Mutations in a minibinder designed against a Chloroflexus histidine kinase

The starting design is a three-helix minibinder of 66 residues, set against a mostly helical surface of a histidine kinase from Chloroflexus. All structures and outcomes described here come from computation, not from experiment.

Target sequence (possibly one domain of the protein): MENEPQMSQPDIARLQARLAELEELVRALQMGEADALVIDGPRGPLVYTLRGAEHPYRVLVETMNEGALTLLSDGTILYCNSKFAEMVGLAQDQLTGRSLLDLVTPTDRLLCAELLATGATGSSKGPITLQAVNGVQRPAQISLRALQNETEADMCAVVTDLSGPQAVAAQLRAALAEKDLLLREVHHRVKNNLQIVSSLLRLQAENISDERVSAAVHDSQNRIRALALVHEQLYRSESLAHIDIGEYLQNIATSVWRSLSMRGSSLRLVSEIGQSISINIDQAISLGLIVTELVSNCVKHAFPEGMQGGIIKLRVVRDADALQVEVADNGTGMPAQAASSGSLGMQLVHGLCRQLGATLDIVSDQGTTVTIRVPANRLE

Starting binder sequence: MSELQKFLKKFADKILEEVTAENISEAFDILAFMLIFASYHPRGEDSEEFQDYILDVLRKIIKKFQ

The two are predicted to dock like this:
């Protein structure tokens, strides 16, 4: 008894199912319900007929993925395949004897007539819009070729449905338009929020009894407004993924320097910006916050009242190893202890550098130089 | 909410706890700059939650000194 290998028998059950299928096919052939065989081929199913040699081309035409027709020179349909019938929503026997021109939108009928006339003497190709019985319009391309001496037809035609490609193009255009509207909404929302914050701070500052706190709040309102306008302009014209990080940080540094500098100040901002560098948005935001804090520190603290000839330098360069961002001043310098543990702003800078995987180096010698290096492997 | 926004939200909480009359200008500047820079993040709903949070911290700081 060899029952276990034979009883775990997907092969036997599969063979029995296949036999039942073959028995059904033979029964259908014997009863005249089918006269073709379908076998798998390298380019999809192939159909072979059991009648004479002319049956294979008829079955091939019936299974085509494009509409096929034979026509008289006036556009009268003598034969069409089931695919064309499907395109226009009629049965094949309802299409025989109809004019192809009746199945084209009124707008395209003249063009279709010209294609028929040219096709009758050679070949022609062009776009047409089919009008299905239910009123659905289908963009298509028709290719026509004259037939000579063999048949009652004057031409053959192949009709290709273009609904798929044009639908994809329309979806892409709609997605791009939606993206543009969303970006504009984000810009408007940011602008509105900053205006609300500025207005709230102004009203609240008028009620603050401590004059130092009230003045600090008013100063912040002006800096917020100035920086918000720069950011709105940057986002309107470019994405951060396309922006040169050097140009972006230069714009940030300029905005902070301009908004914090006293009128009539001799304080200068100079920049050294290297080649274009692409960076992701979170890294750009982090570096923007860092540069904002570092330049603010320079303007506020590096140059005592009355000091002349102050210079703040921004340097943004990339080498094979890293992106280097440097903010330096020629002011009084900063003790190393204050630079590492002091203000809320420097605590933020240290935290952001940790998030970036960047190193932070501070040198105070006749001024302060802060250098941030983001390793090249973090820029990917 | 992005990892940067999560970090900045925690840092805003720290600012609220540590704000004094001596550092309020710095606290306001940092919170406002966080609002500006992080508001351009491409995630709509996450950005609104972050913006509302930072605005609320700003309001709380003002109230602390009234």
């Amino acid at each position: 008894m060899e029952n276990e290998p034979q009883m775990s028998q997907p092969d036997i059950a599969r063979l029995q199912a296949r036999l039942a299928e073959l028995e059904e096919l033979v029964r259908a052939l014997q009863m005249g319900e089918a006269d073709a065989l379908v076998i798998d081929g390298p380019r999809g199913p192939l159909v072979y007929t059991l009648r004479g040699a002319e049956h294979p081309y008829r079955v091939l035409v019936e299974t085509m993925n494009e509409g096929a027709l034979t026509l008289l020179s006036d556009g009268t349909i003598l034969y069409c395949n089931s695919k064309f019938a499907e395109m226009v929503g009629l049965a094949q026997d309802q299409l025989t004897g109809r004019s192809l021109l009746d199945l084209v939108t009124p707008t395209d009928r003249l063009l279709c007539a010209e294609l028929l006339a040219t096709g009758a003497t050679g070949s022609s190709k062009g776009p047409i819009t089919l009008q299905a019985v239910n009123g659905v319009q289908r963009p298509a391309q028709i290719s026509l070729r004259a037939l000579q001496n063999e048949t009652e037809a004057d031409m053959c035609a192949v009709v290709t449905d273009l609904s798929g490609p044009q639908a994809v193009a329309a979806q892409l255009r709609a997605a791009l338009a939606e993206k543009d509207l969303l970006l504009r909404e984000v810009h408007h929302r940011v602008k509105n929020n900053l205006q609300i914050v500025s207005s709230l701070l102004r009203l609240q500052a008028e009620n603050i009894s401590d004059e130092r706190v009230s003045a600090a709040v008013h100063d912040s309102q002006n800096r917020i407004r100035a920086l918000a306008l720069v950011h709105e302009q940057l986002y309107r014209s470019e994405s951060l993924a396309h922006i040169d990080i050097g140009e972006y940080l230069q714009n940030i540094a300029t905005s902070v320097w301009r908004s914090l500098s006293m009128r009539g100040s001799s304080l200068r901002l100079v920049s050294e910006i290297g080649q274009s560098i692409s960076i992701n948005i979170d890294q750009a935001i982090s570096l923007g916050l860092i540069v904002t804090e570092l330049v603010s520190n320079c303007v506020k603290h590096a140059f005592p009242e009355g000091m002349q000839g102050g210079i703040i330098k921004l340097r943004v360069v990339r080498d094979a190893d890293a992106l280097q961002v440097e903010v330096a001043d020629n002011g009084t310098g900063m003790p190393a202890q204050a630079a590492s543990s002091g203000s809320l702003g420097m605590q933020l800078v240290h935290g952001l550098c940790r998030q970036l995987g960047a190193t932070l180096d501070i040198v105070s010698d006749q001024g302060t130089t802060v250098t941030i290096r983001v390793p090249a492997n973090r820029l990917e | 909410m992005s990892e940067l926004q999560k970090f900045l939200k925690k840092f805003a909480d720290k600012i609220l706890e540590e704000v004094t009359a001596e550092n309020i200008s710095e606290a306001f500047d940092i919170l406002a700059f966080m609002l500006i820079f992080a508001s351009y993040h491409p995630r709509g709903e996450d950005s609104e939650e972050f913006q509302d949070y930072i605005l609320d911290v700003l309001r709380k700081i003002i109230k602390k000194f009234q």

The binder's first helix lies along target residues that include Leu344, Leu348 and Leu352. Its second helix crosses the site from target Val213 to Tyr235, and its third runs beside target Asn193, Val197 and Leu201. Each round is compared with the parent sequence, meaning the best design so far, and all mutations are in the binder.

With S25E/E26D, the first round, affinity for the target will probably fall sharply. In the parent, binder Ser25 touches target Ala216 and hydrogen-bonds to Arg223, while binder Glu26 hydrogen-bonds to target Ser343 and the backbone of Leu344 and Gly345. The variant cannot be placed reliably on the target. Glutamate may be too bulky at 25, or aspartate too short to reach the backbone from 26, but the effects cannot be separated.

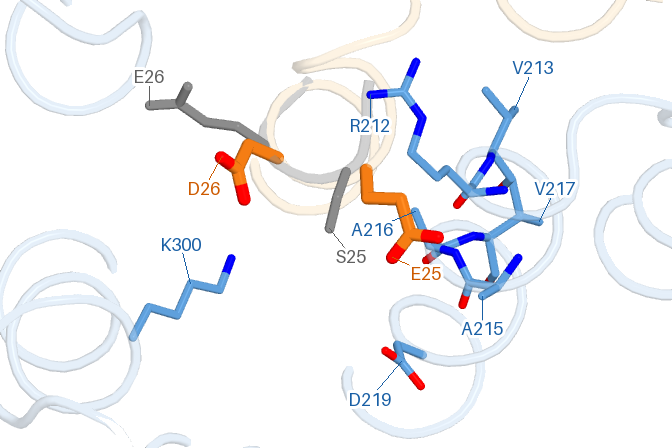
S25E/E26D laid onto the parent's pose near target Ala216, Asp219 and Lys300, with old side chains gray, new ones orange and target residues blue. Throughout, dashed lines are the polar contacts of just the one model drawn; a bond that most other predictions lack is treated as absent in the text.

Following H41V/R59K, the binder is predicted to bind far more weakly, with no dependable binding mode. Binder His41, in a loop, hydrogen-bonds to target Asp282, which a valine side chain cannot do. Binder Arg59 only grazes target Leu200, and lysine keeps its charge. The histidine is thus the likelier cause, although neither mutation is tested alone.

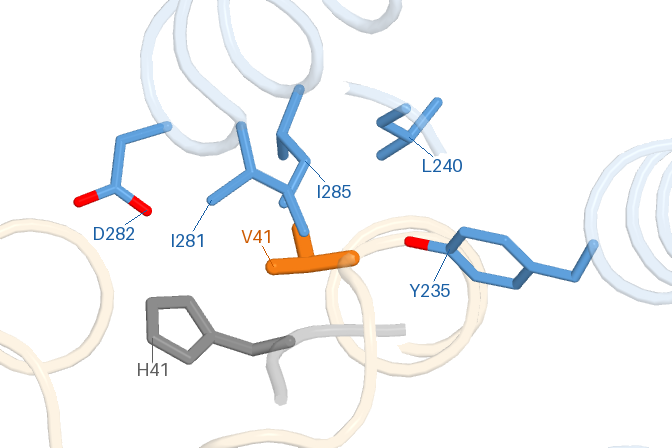
H41V laid onto the parent's pose near target Ile281, Asp282 and Ile285.

Introducing I15L gives a large decline in predicted binding. Binder Ile15, in the first helix, rests against target Leu344, whereas the variant finds no convincing position on the target. Leucine has the same size and differs only in branching, so shape may matter here, but this contact hardly explains so large a loss.

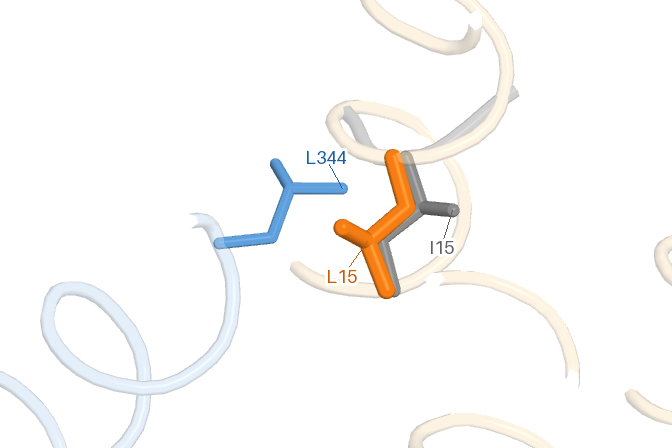
I15L laid onto the parent's pose beside target Leu344.

In the event of A27S, affinity is expected to drop steeply, and the modelled placement becomes uncertain. Binder Ala27, in the second helix, makes only glancing contact with target Leu344. A hydroxyl may be unwelcome beside that nonpolar side chain, and serine favors helices less than alanine does, though both explanations are conjecture.

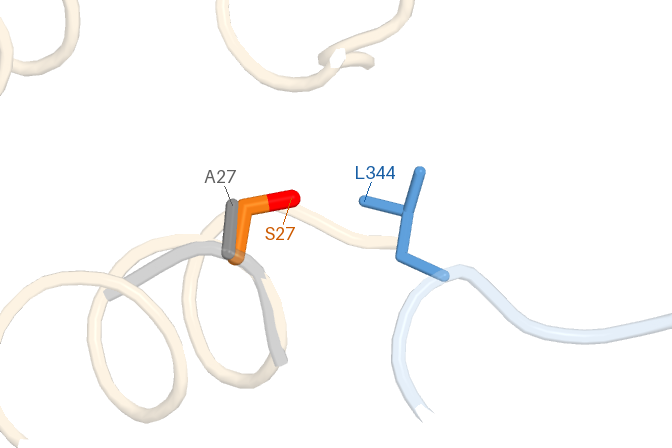
A27S laid onto the parent's pose beside target Leu344.

After E22D/F37V, computed binding is much weaker and no reliable complex emerges. Binder Glu22, in a loop, scarcely reaches target Arg212. Binder Phe37, in the second helix, sits among target His231, Ile252, Gly288 and Leu289. Valine would plausibly leave much of that pocket empty, although E22D may contribute.

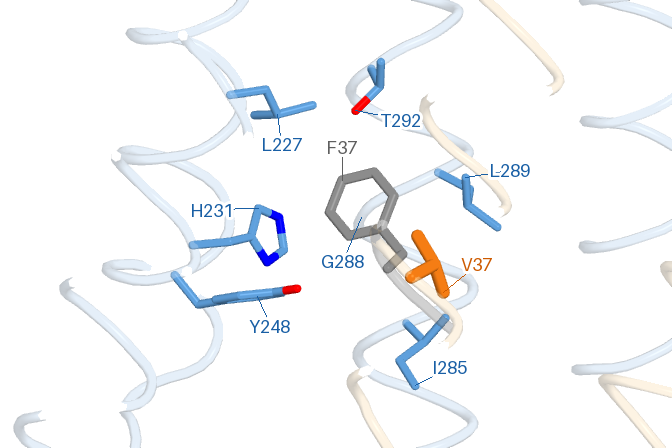
F37V laid onto the parent's pose among target His231, Gly288 and Leu289.

Introducing F11V/F37L brings a severe decline in predicted binding, again without a trustworthy placement. Binder Phe11 normally covers target Gln347 and Leu348, and both mutations exchange an aromatic ring for a smaller aliphatic group. The result fits a need for bulk at 37, but the loss at 11 could equally be responsible. The starting design remains the parent.

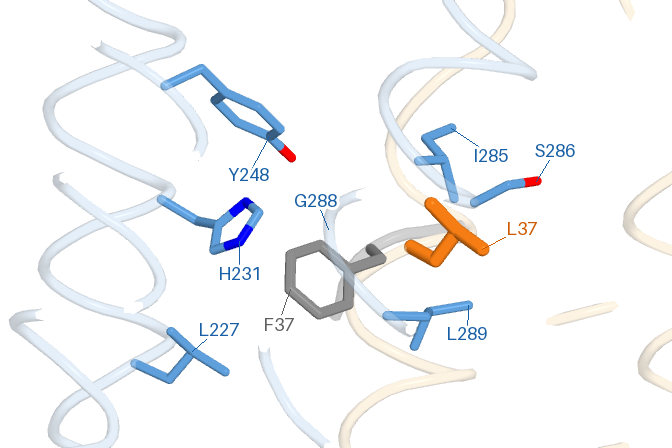
F37L laid onto the parent's pose among target Leu227, His231 and Leu289.

With F11W, affinity will probably stay about the same. Binder Trp11 lies on target Gln347 and Leu348 just as phenylalanine does, suggesting that this surface accepts a larger ring without rewarding it. Elsewhere, gains such as binder Ile62 meeting target Ile208 accompany losses such as binder Ile15 leaving target Leu344. The mutation is not retained.

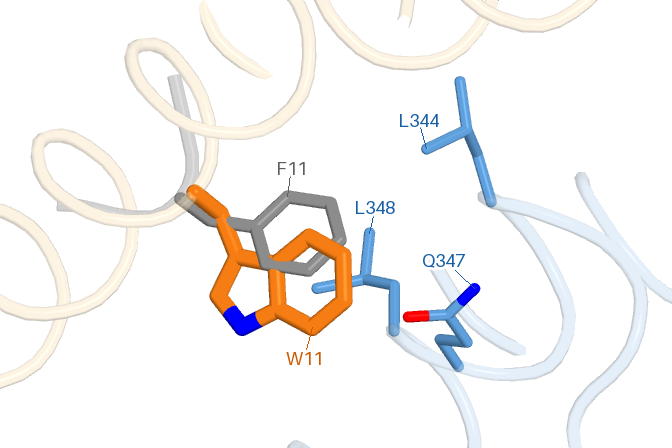
F11W beside target Leu344, Gln347 and Leu348.

Following L55F, the binder is predicted to bind more strongly. Binder Leu55, in the third helix, contacts target Val197, and phenylalanine keeps that contact while extending to Asn193. The broader ring probably covers more of the target helix. The gain comes despite a lost hydrogen bond between binder Glu26 and target Ser343, and L55F enters the parent sequence.

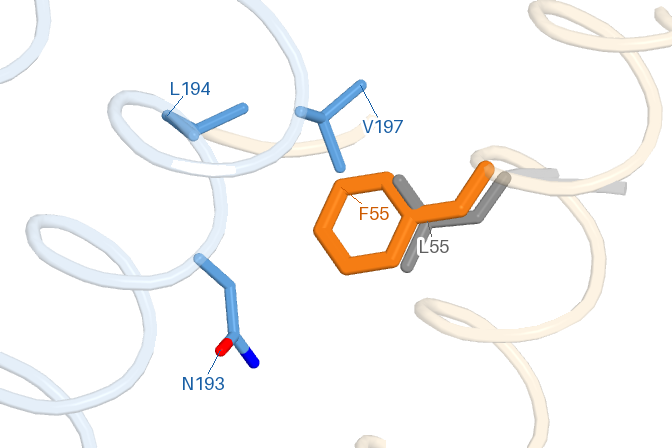
L55F beside target Asn193, Leu194 and Val197.

Introducing Q51E yields no real shift in predicted binding. In the new parent, binder Gln51 of the third helix only brushes target Val190 and Asn193. Glutamate forms a salt bridge with target Arg189 and a hydrogen bond to Asn193, but the cost of stripping water from charged groups may cancel the benefit. Gln51 stays.

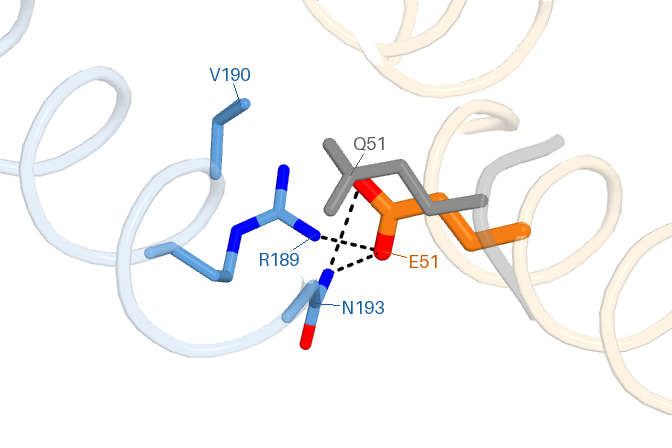
Q51E near target Arg189, Val190 and Asn193.

In the event of N23H, affinity will probably decrease. Binder Asn23, in the loop before the second helix, nestles against target Leu344, whereas histidine makes no lasting contact with the target. Binder Tyr40 also loses its packing against target Tyr235. The compact asparagine seems to suit this turn better, and it is kept.

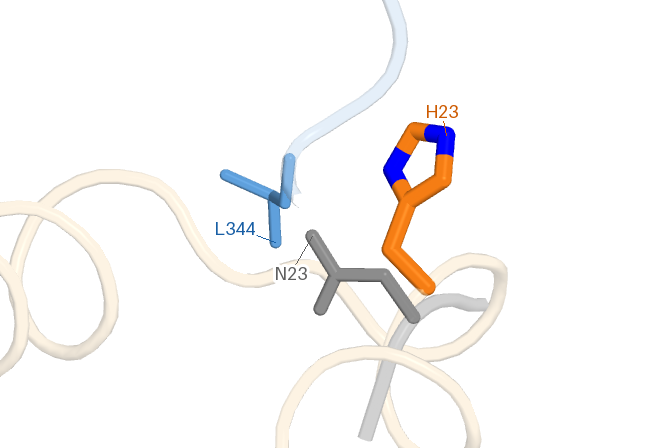
N23H near target Leu344.

After I24L/F28L, modelled binding is stronger. Both positions lie early in the second helix. Binder Ile24 touches target Val213, and leucine adds Ala216. Binder Phe28 contacts target Val217 and Ser220, and leucine reaches Leu201 as well. Farther away, binder Phe37 gains target Ile285 and the backbone of binder Ser39 hydrogen-bonds to target Arg189, while binder Pro42 leaves target Ile281. The leucines may let the helix seat more snugly, though neither can be credited alone. Both join the parent sequence.

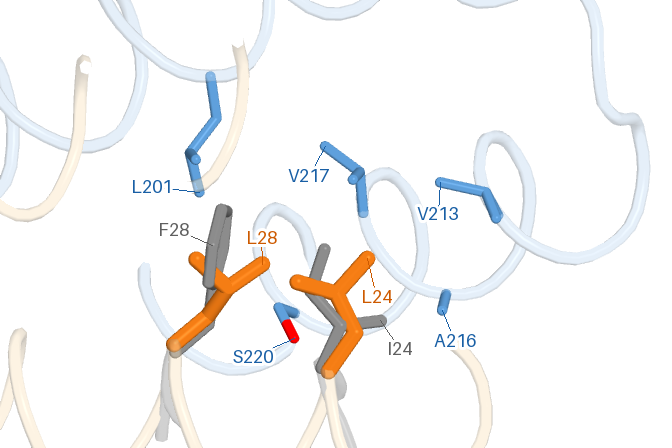
I24L/F28L against target Leu201, Val213, Ala216, Val217 and Ser220.

Introducing F7N/E22D produces a decline in predicted binding. Binder Phe7, in the first helix, spans target Leu348, Gly351, Leu352 and Gln355. Asparagine hydrogen-bonds to Gln355 but gives up the rest, and binder Asp22 loses the faint contact with target Arg212. Packing by binder Ile36 and Phe37 also thins. Uncovering the nonpolar patch is the likelier cause, but E22D is never tested alone. The pair is discarded.

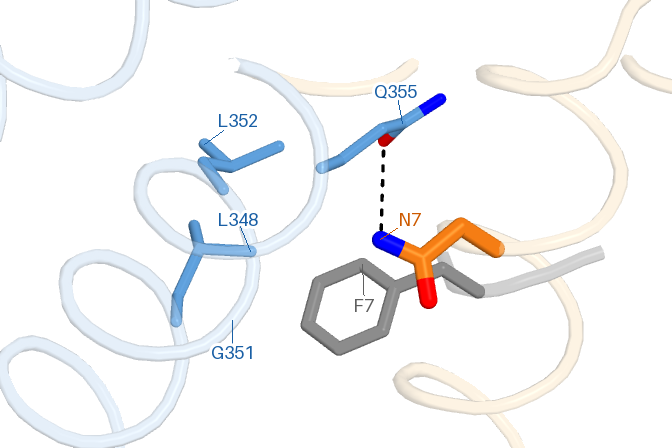
F7N beside target Leu348, Gly351, Leu352 and Gln355.

With Q51E/Y53K, affinity is expected to stay essentially unchanged. Binder Gln51 hydrogen-bonds to target Asn193 in this parent, and glutamate preserves that bond while again pairing with Arg189. Neither tyrosine nor lysine at binder position 53 holds a steady target contact, and binder Tyr40 slips off target Tyr235. The salt bridge again brings no evident gain, and the parent stands.

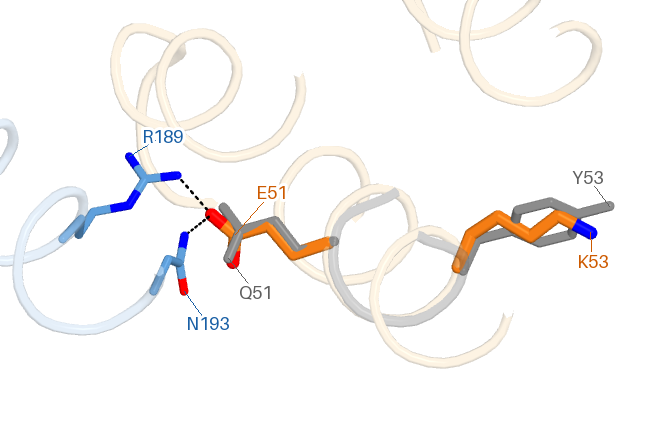
Q51E/Y53K with target Arg189 and Asn193.

The best design overall carries I24L/F28L/L55F. It is predicted to bind far better than the starting design, with a confidently modelled interface.

Final binder sequence: MSELQKFLKKFADKILEEVTAENLSEALDILAFMLIFASYHPRGEDSEEFQDYIFDVLRKIIKKFQ

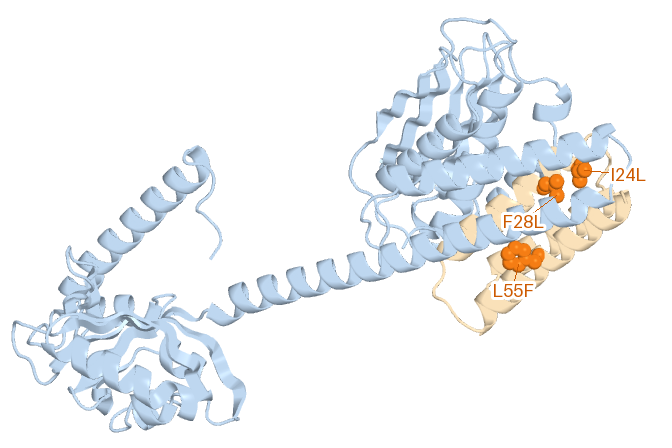
The whole final complex, with the target pale blue, the binder pale orange and the side chains of I24L/F28L/L55F as orange spheres.

For this target, the predictions favor well-fitted nonpolar side chains on all three binder helices. These include leucines at 24 and 28 against target Val213 to Ser220, and phenylalanine at 55 over target Asn193 and Val197. Aromatic rings appear worth keeping at 7 and 11, over target Leu348, and at 37, beside target Gly288 and Leu289, although the evidence against shrinking them comes from paired mutations.

The predictions also favor retaining binder Ile15, Asn23 and Ala27 around target Leu344, where even modest substitutions weaken computed binding. Binder Ser25, Glu26 and His41 supply hydrogen bonds that seem best preserved, as do the untested salt bridges from binder Asp29 to target Arg223 and Lys300. Positions 51 and 53 tolerate the charges tried without predicted benefit, and trading broad nonpolar contact for a lone hydrogen bond appears best avoided.